# Fitting a nanobody to the helices and edge strand of an ABM domain

The surface this nanobody covers has two parts: a helical stretch, and a neighbouring strand whose backbone is open to hydrogen bonding. Both belong to the target, an ABM domain-containing protein from Bacteroidota. Nothing here comes from a binding experiment; every structure and outcome is computed.

Target sequence: MSTTAEIICVAAEWRTRPEHVDTICRLMREAATAVRAHEPGNLLYVAHQDPKDPAHFLFYEQYANQAALDAHVASAHYKELVAAQIVPLLTERNVTLYRLLA

Starting nanobody: EVQLVESGGGLVQPGGSLRLSCAASGFSISTSIVAWFRQAPGKEREFVAESIFPSLTTYGASVVGRFTMSRDDSKNTVYLQMNSLRAEDTAVYYCAAWAKVGSSSSLLYWGQGTLVTVSS

A model of the two together, with the target as the first chain:
Amino acid sequence: MSTTAEIICVAAEWRTRPEHVDTICRLMREAATAVRAHEPGNLLYVAHQDPKDPAHFLFYEQYANQAALDAHVASAHYKELVAAQIVPLLTERNVTLYRLLA
Amino acid sequence: EVQLVESGGGLVQPGGSLRLSCAASGFSISTSIVAWFRQAPGKEREFVAESIFPSLTTYGASVVGRFTMSRDDSKNTVYLQMNSLRAEDTAVYYCAAWAKVGSSSSLLYWGQGTLVTVSS
């Protein structure tokens, strides 16, 4: 069980080309399903699409601790869906870490 | 001006090793997501490795256990140590970074590539 002080929040902000929007949407949904099914250390994994720019996306994520975040990026589903398929399609990519405040 | 310059490619026999370097200028790798991709003749570009933060690195399934990515922030340089090389590793290897340069967005930049040939 994690304390609030150990929780790592991740904001992953992505942009792709317009022709890849449907592909990114599908992959983000598949990634969310896989994370929920296989990562007990993930506390939250929510995909968002910008209503004003359909090629602009946000994943907001929470992990119990550093080991849980490490396990996320080492997972087969991260490598197969995110690293291998999503990342090569991203024209913009920003990842920011936060501590859970409230 | 953002530049990524790869070096260290060459001809190597199967089972051999090479170390690739990617020297960055115009931005700091310490605050950037950096990655290695490769493209073999007639194939799509393939993910090899990425470093989201210095302590958060992941590898493509075809190279995990054989390749090691690292950074040297003091030299603003990214490395790819490639061990146990196979013919299938023959490709042009590209360094990539998502970097902020005078903007709020982390934009994608590519190096020119360095050729690795694994030949029996």
């Amino acid at each position: 069980m994690s304390t609030t002080a150990e929780i790592i929040c991740v904001a992953a902000e992505w942009r792709t080309r317009p022709e890849h929007v449907d592909t990114i949407c599908r992959l983000m949904r598949e990634a969310a399903t896989a994370v929920r099914a296989h990562e007990p250390g993930n506390l939250l994994y929510v995909a968002h699409q910008d209503p004003k720019d359909p090629a602009h996306f946000l994943f907001y994520e929470q992990y119990a601790n550093q080991a849980a975040l490490d396990a996320h990026v080492a997972s087969a589903h991260y490598k197969e869906l995110v690293a291998a398929q999503i990342v090569p399609l991203l024209t913009e990519r920003n990842v920011t870490l936060y501590r859970l405040l409230a | 001006e953002v530049q990524l310059v790869e070096s260290g490619g060459g001809l190597v026999q199967p089972g051999g090793s090479l170390r690739l370097s990617c020297a960055a200028s115009g931005f700091s790798i310490s605050t950037s997501i950096v990655a290695w991709f490769r493209q073999a003749p007639g194939k799509e570009r393939e993910f090899v490795a990425e470093s989201i933060f210095p302590s958060l690195t992941t590898y493509g399934a075809s190279v995990v256990g054989r390749f090691t990515m690292s950074r040297d922030d003091s030299k603003n340089t990214v490395y790819l140590q490639m061990n146990s090389l196979r013919a299938e590793d023959t490709a042009v290897y590209y360094c990539a970074a998502w970097a902020k340069v005078g903007s709020s967005s982390s934009l994608l930049y590519w190096g020119q590539g360095t050729l690795v040939t694994v030949s029996s």

Numbering runs sequentially along each chain, with no antibody scheme. At the start, the nanobody's CDR2 loop reaches from the target's helical Leu69, Val73 and Tyr78 across to Val95 and Leu97 on the strand, with the binder's Glu50 forming a salt bridge to the target's Arg93. CDR3 runs along target residues Thr91 to Asn94, while the framework's Phe37 and Phe47 cover the target's Pro88 and Ala83.

Each design adds substitutions to the best design so far and is compared with it.

## Position 58 and the CDR3 side of the interface

The predicted binding change for T58V/L107F is a decrease. The binder's Thr58 hydrogen-bonds to the backbone of the target's Val73 and rests against Tyr78. Valine has a similar shape and touches both, but lacks the hydroxyl for that bond, a plausible cause of the loss. Phe107, like the leucine before it, lies against the target's Glu92. Neither substitution is kept.

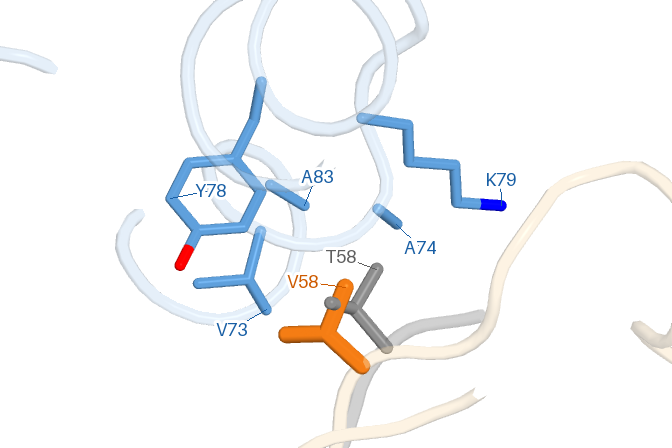
T58V beside the target's Val73, Tyr78 and Lys79, with the old side chain in gray, the new one in orange and target residues in blue. The close-ups each come from a single predicted structure, whose polar contacts are dashed; the text counts only contacts that most of the models share.

Consider T58Y/W98A, which is predicted to worsen binding greatly. The binder's Tyr58 trades the Val73 backbone bond for one to the target's Asp70. Trp98 had covered the target's Val87, Glu92 and Arg93 and hydrogen-bonded to the backbone of Leu90, whereas alanine reaches only Arg93. The binder's Phe37 and Leu108 now touch Val87, but probably cannot replace so large a ring. Both substitutions are dropped.

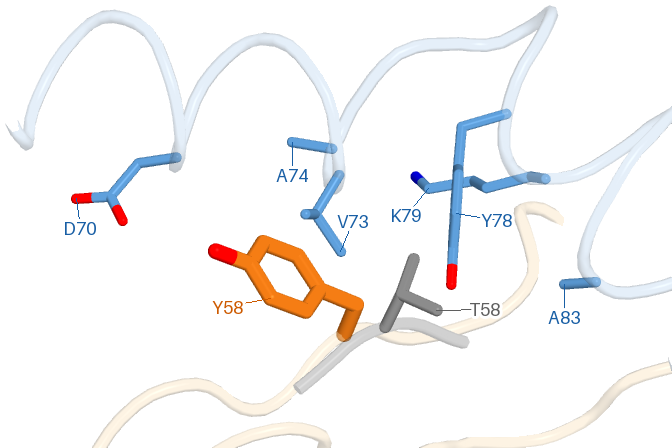
T58Y among the target's Asp70, Val73, Ala74 and Tyr78.

Basically, I33V/S105N leaves predicted binding where it was. In CDR1, the smaller Val33 still meets the target's Arg93 and Val95, and in CDR3, Asn105 preserves serine's hydrogen bond to the target's Glu92. The binder's Ser106 loses a bond to the target's Asn94 at no evident net cost. The starting design stays.

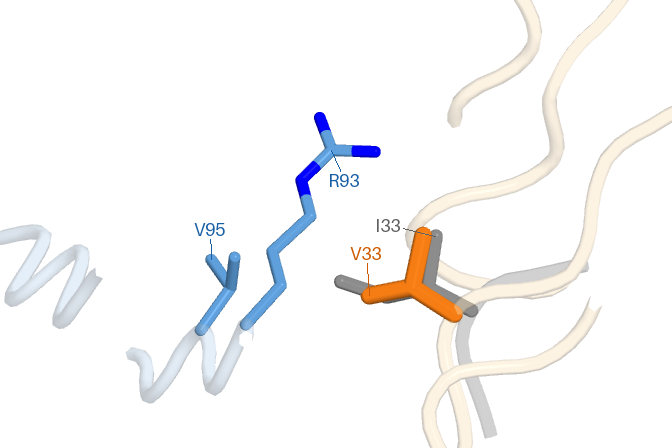
I33V next to the target's Arg93 and Val95.

Computed against the best design so far, T58S/S105T comes out positive for binding, and both substitutions carry forward. The binder's Ser58 keeps the bond to the target's Val73 backbone and sits against Val73 and Tyr78, so shedding a methyl group may let it settle closer. Thr105 swaps a hydrogen bond to the target's Glu92 for simple contact. Either could be responsible.

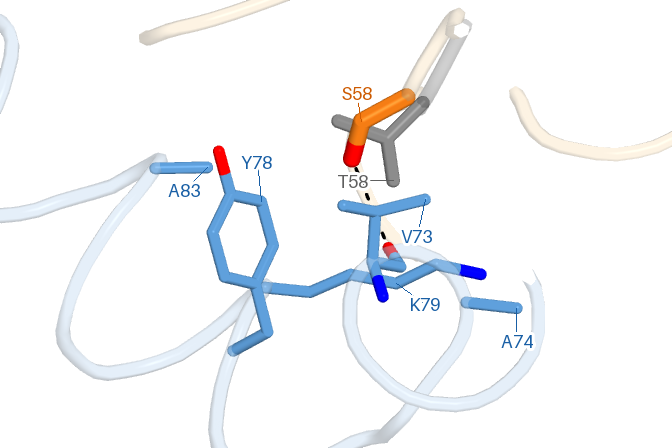
T58S with the target's Val73, Tyr78 and Lys79.

The outcome of W98I/S106A is a large predicted loss of binding, and the pair is discarded. The complex cannot be modelled reliably, so the new contacts are unknown. Isoleucine is hydrophobic but lacks the broad face that the binder's Trp98 spreads between the target's Val87 and Arg93. Ala106 also removes the hydroxyl beside the target's Asn94.

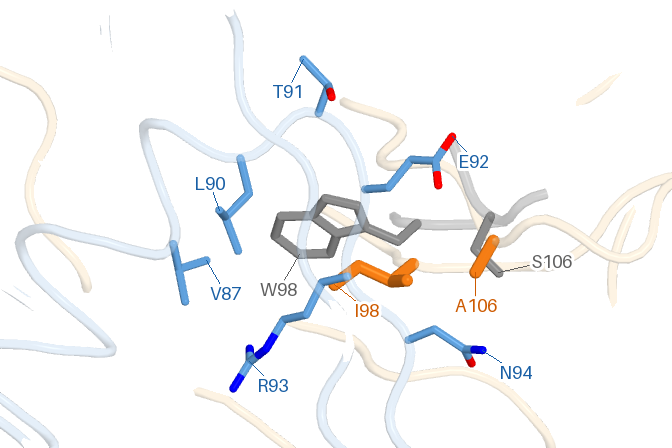
W98I and S106A along the target's Val87 and Leu90 to Asn94.

## The helical face and the patch around the target's Val87

For L56Y/S106Q, the predicted change in binding is a steep decrease. The binder's Leu56 sits on the target's nonpolar Leu69 and Val73. Tyrosine keeps those contacts and adds hydrogen bonds to the target's Gln66 and Asp70. However, Gln106 loses the backbone pairing with the target's Arg93, and the binder's Ile52 leaves the target's Val95. New polar bonds apparently do not make up for a loosened strand, and neither substitution stays.

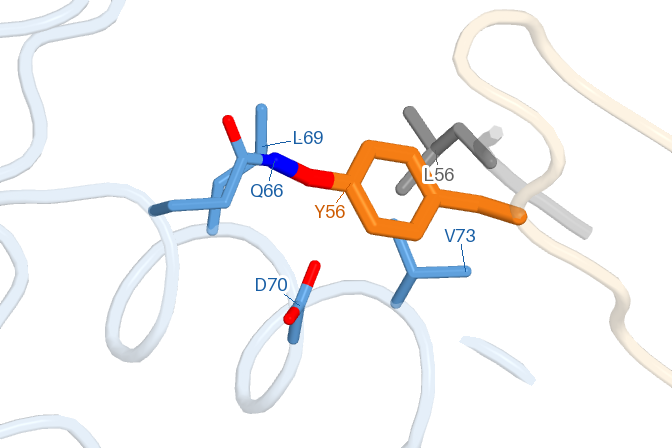
L56Y facing the target's Gln66, Leu69, Asp70 and Val73.

Now take T57I/W98F, which is expected to improve binding and becomes the best design so far. The binder's Phe98 gives up tryptophan's hydrogen bond but lies against the target's Val87, Leu90, Glu92 and Arg93. Ile57, like threonine, only grazes the target's Val73. Elsewhere, the binder's Arg45 and Phe47 reach the target's Pro88 and Ala84, and Tyr59 gains a backbone bond to the target's Lys79. A smaller ring may let the nanobody seat better, though Ile57 could contribute too.

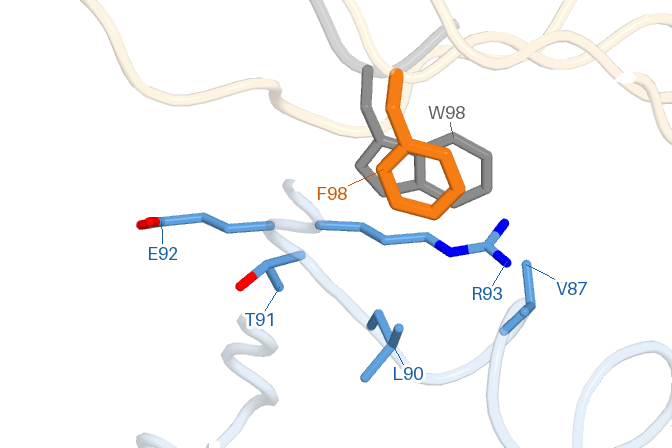
W98F amid the target's Val87, Leu90, Glu92 and Arg93.

I52F/S58T pushes predicted binding sharply downward and is not kept. The binder's Ile52 touches the target's Val95, but phenylalanine turns toward Val73 and Tyr78 on the helical side, and the neighbouring Phe53 loses Val95 as well. Thr58 retains the bond to the target's Val73 backbone. Uncovering Val95 is a likely cost, although the return to threonine may add to it.

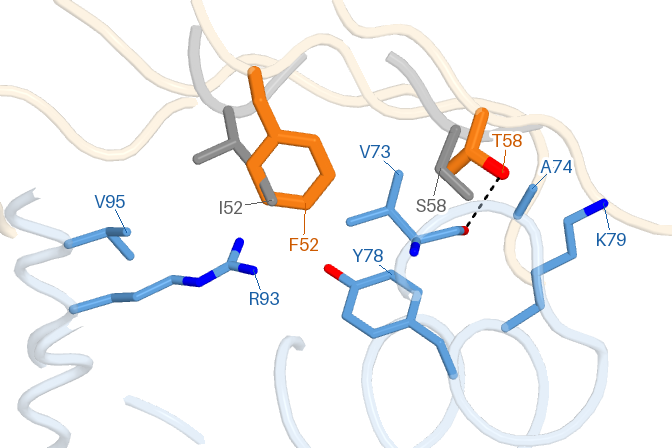
I52F and S58T with the target's Val73, Tyr78, Arg93 and Val95.

## CDR3 beside the target's Asn94

Set against the best design so far, S104T/S106A is computed to be flat for binding, so it is not adopted. The binder's Thr104 only brushes the target's Asn94, as serine did. Ala106 loses serine's bonds to Asn94 but keeps the backbone pairing with the target's Arg93. The hydroxyl therefore looks dispensable, which points to Ile98 as the likelier trouble in W98I/S106A.

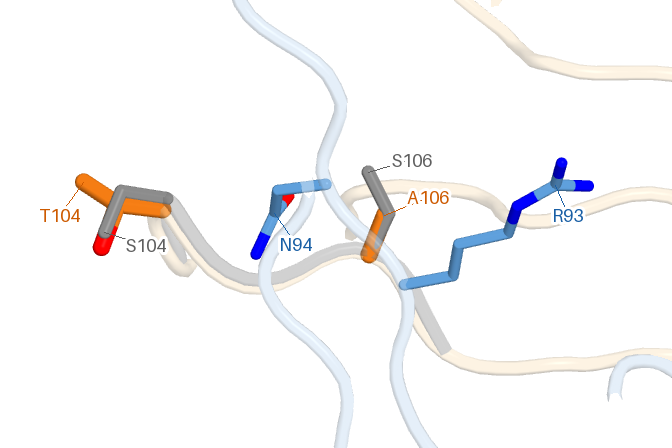
S104T and S106A near the target's Arg93 and Asn94.

The outcome of S103P/S106A is a predicted gain in binding, and both substitutions carry forward. Position 103 makes no lasting contact with the target as either serine or proline. Ala106 again pairs with the target's Arg93, and the backbone of the binder's Ser104 now bonds to the target's Asn94. Since S106A brought no gain in the previous pairing, proline may be helping by stiffening the loop in a useful shape.

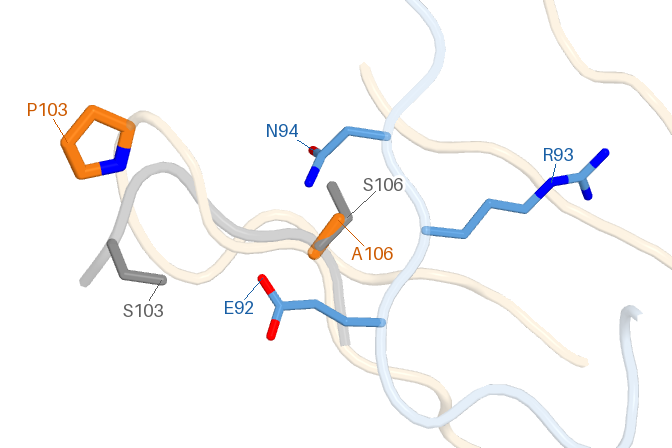
S103P and S106A with the target's Glu92, Arg93 and Asn94.

## Along the strand, from the target's Val95 to Thr91

The modelled binding change for I52L/T105V is a decrease, and the pair is dropped. Leucine has the same atoms as isoleucine but branches farther from the backbone, and the binder's Leu52 only skims the target's Val95 and its surroundings. Val105 is as marginal near the target's Glu92 and Asn94 as threonine was. As with phenylalanine at 52, poorer cover of Val95 is the likelier explanation.

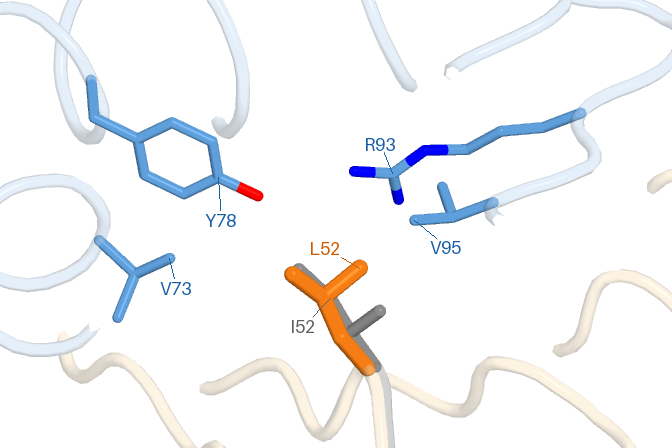
I52L among the target's Val73, Tyr78, Arg93 and Val95.

Consider F53Y/Y59R, which is expected to weaken binding substantially. The binder's Phe53 lies across the target's Val95 and Leu97. Tyrosine keeps Leu97 but exchanges the nonpolar contact with Val95 for a hydrogen bond to its backbone. Arg59 preserves the backbone bond to the target's Lys79. Val95 again loses cover, though removing the ring at 59 may also matter. Neither substitution is retained.

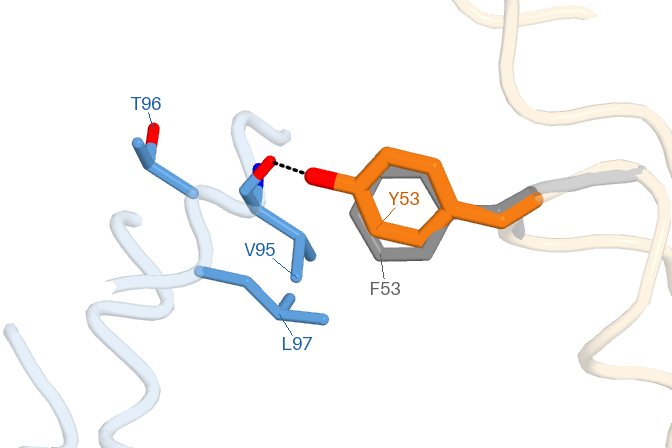
F53Y beside the target's Val95, Thr96 and Leu97.

Y59F/L108Y drives predicted binding far downward and is set aside. The binder's Phe59 still bonds through its backbone to the target's Lys79, and Tyr108 keeps leucine's backbone pairing and contact with the target's Thr91. The visible loss is between the binder's Trp110 and the target's Pro88. The contacts do not explain so large a drop.

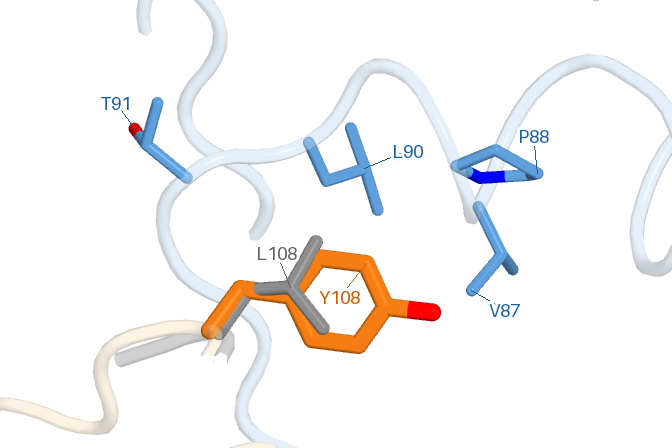
L108Y near the target's Val87, Pro88, Leu90 and Thr91.

## Around the target's Arg93 and Tyr78

Compared with the best design so far, I33F/F98K is computed to be strongly negative for binding and is rejected. No dependable bound arrangement emerges. Both of the original binder residues touch the target's Arg93. Lysine would bring a positive charge next to it while removing the ring from the target's Val87 and Leu90, and Phe33 may crowd the space by Val95.

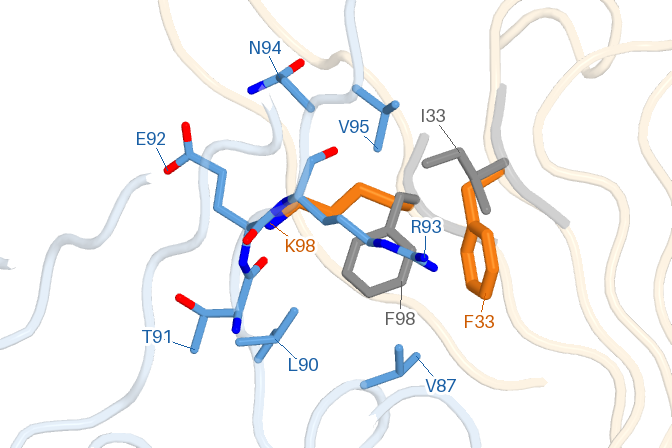
I33F and F98K laid onto the earlier design's pose, near the target's Val87, Leu90, Arg93 and Val95.

The outcome of E50V/L108W is a major loss of predicted binding, again with no trustworthy model of the complex. The binder's Glu50 links both parts of the site, hydrogen-bonding to the target's Tyr78 and forming the salt bridge with Arg93. Valine can do neither. Trp108 also adds bulk beside the target's Thr91, so the causes cannot be separated. Both are left behind.

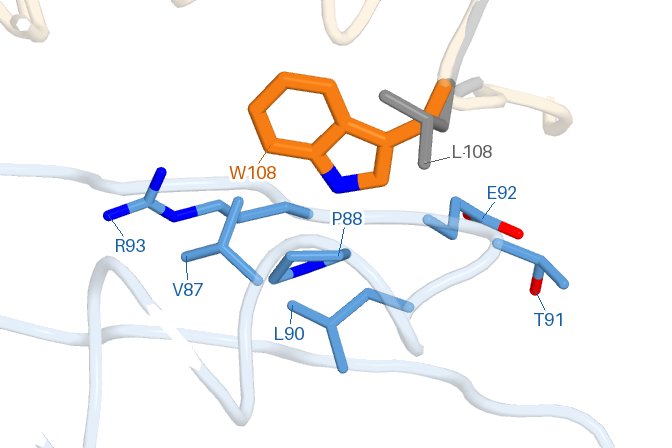
L108W laid onto the earlier design's pose, beside the target's Pro88, Leu90 and Thr91.

For S58D/F98S, the predicted change is a large decrease in binding. The binder's Asp58 gains a salt bridge with the target's Lys79 but loses the bond to the Val73 backbone. Ser98 bonds to the target's Arg93 backbone while abandoning Val87, Leu90 and Glu92, and the binder's Ile52 slips off the target's Val95. The new polar contacts seem a poor exchange, and neither substitution is kept.

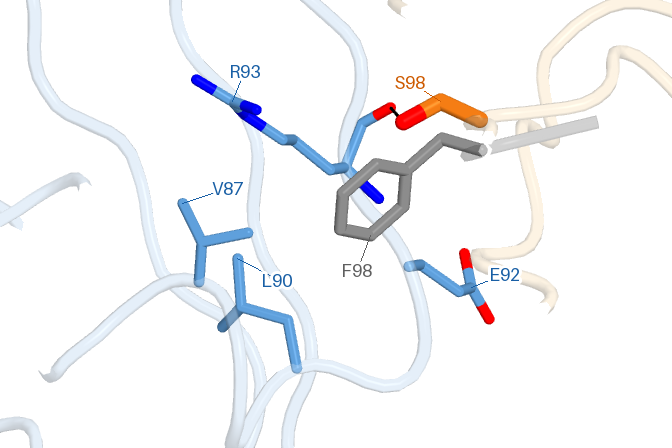
F98S with the target's Val87, Leu90, Glu92 and Arg93.

Consider E50I/S58W, which is predicted to worsen binding severely and is also dropped. The nanobody's placement is too uncertain to read contacts from. Ile50 removes the charged partner of the target's Arg93, while Trp58 puts a large ring where a small hydroxyl met the target's Val73 backbone. Either could upset the fit.

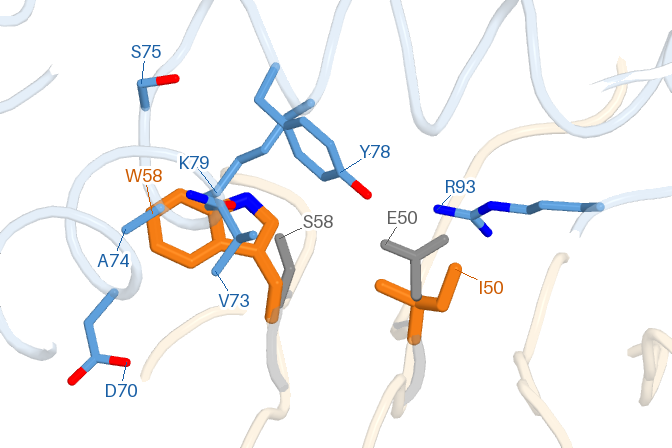
E50I and S58W laid onto the earlier design's pose, among the target's Val73, Tyr78, Lys79 and Arg93.

## What the target wants

The best design overall carries T57I/T58S/W98F/S103P/S105T/S106A. Its predicted binding is far better than the starting nanobody's, and its interface is modelled with confidence.

Final nanobody: EVQLVESGGGLVQPGGSLRLSCAASGFSISTSIVAWFRQAPGKEREFVAESIFPSLISYGASVVGRFTMSRDDSKNTVYLQMNSLRAEDTAVYYCAAFAKVGPSTALLYWGQGTLVTVSS

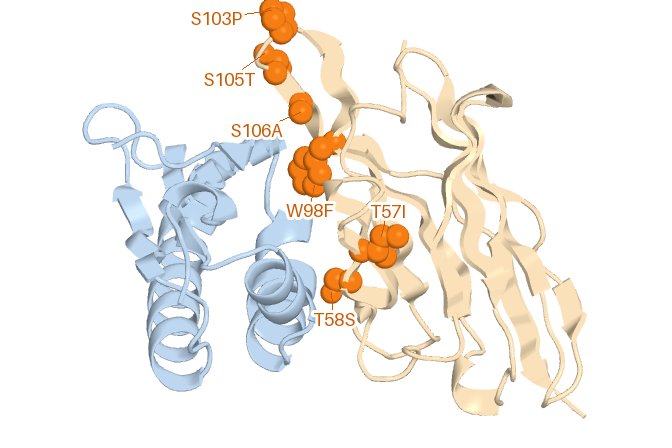
The final complex, with the target in pale blue, the binder in pale orange and the side chains that differ from the start as orange spheres.

Because substitutions came in pairs, preferences at single positions are inferences. The predictions favor an aromatic ring at binder position 98, phenylalanine in the best design, against the target's Val87, Leu90, Glu92 and Arg93. They favor Glu50 bridging the target's Tyr78 and Arg93, and a small hydroxyl-bearing residue at 58 for the target's Val73 backbone.

Nonpolar cover is favored nearby: the binder's Ile52 and Phe53 on the target's Val95, isoleucine or valine at 33, and Leu56 on the target's Leu69 and Val73. Along the strand, the favored designs pair the backbones of binder residues 106 and 108 with the target's Arg93 and Thr91, with a small side chain at 106 and leucine at 108. Proline at 103 may support that loop.

The predictions argue against removing the ring at 98 or the charge at 50, and against bulky aromatics at 33, 52, 58 or 108. They also discourage adding a hydrogen bond or salt bridge at the expense of existing backbone bonds or the cover on the target's Val95.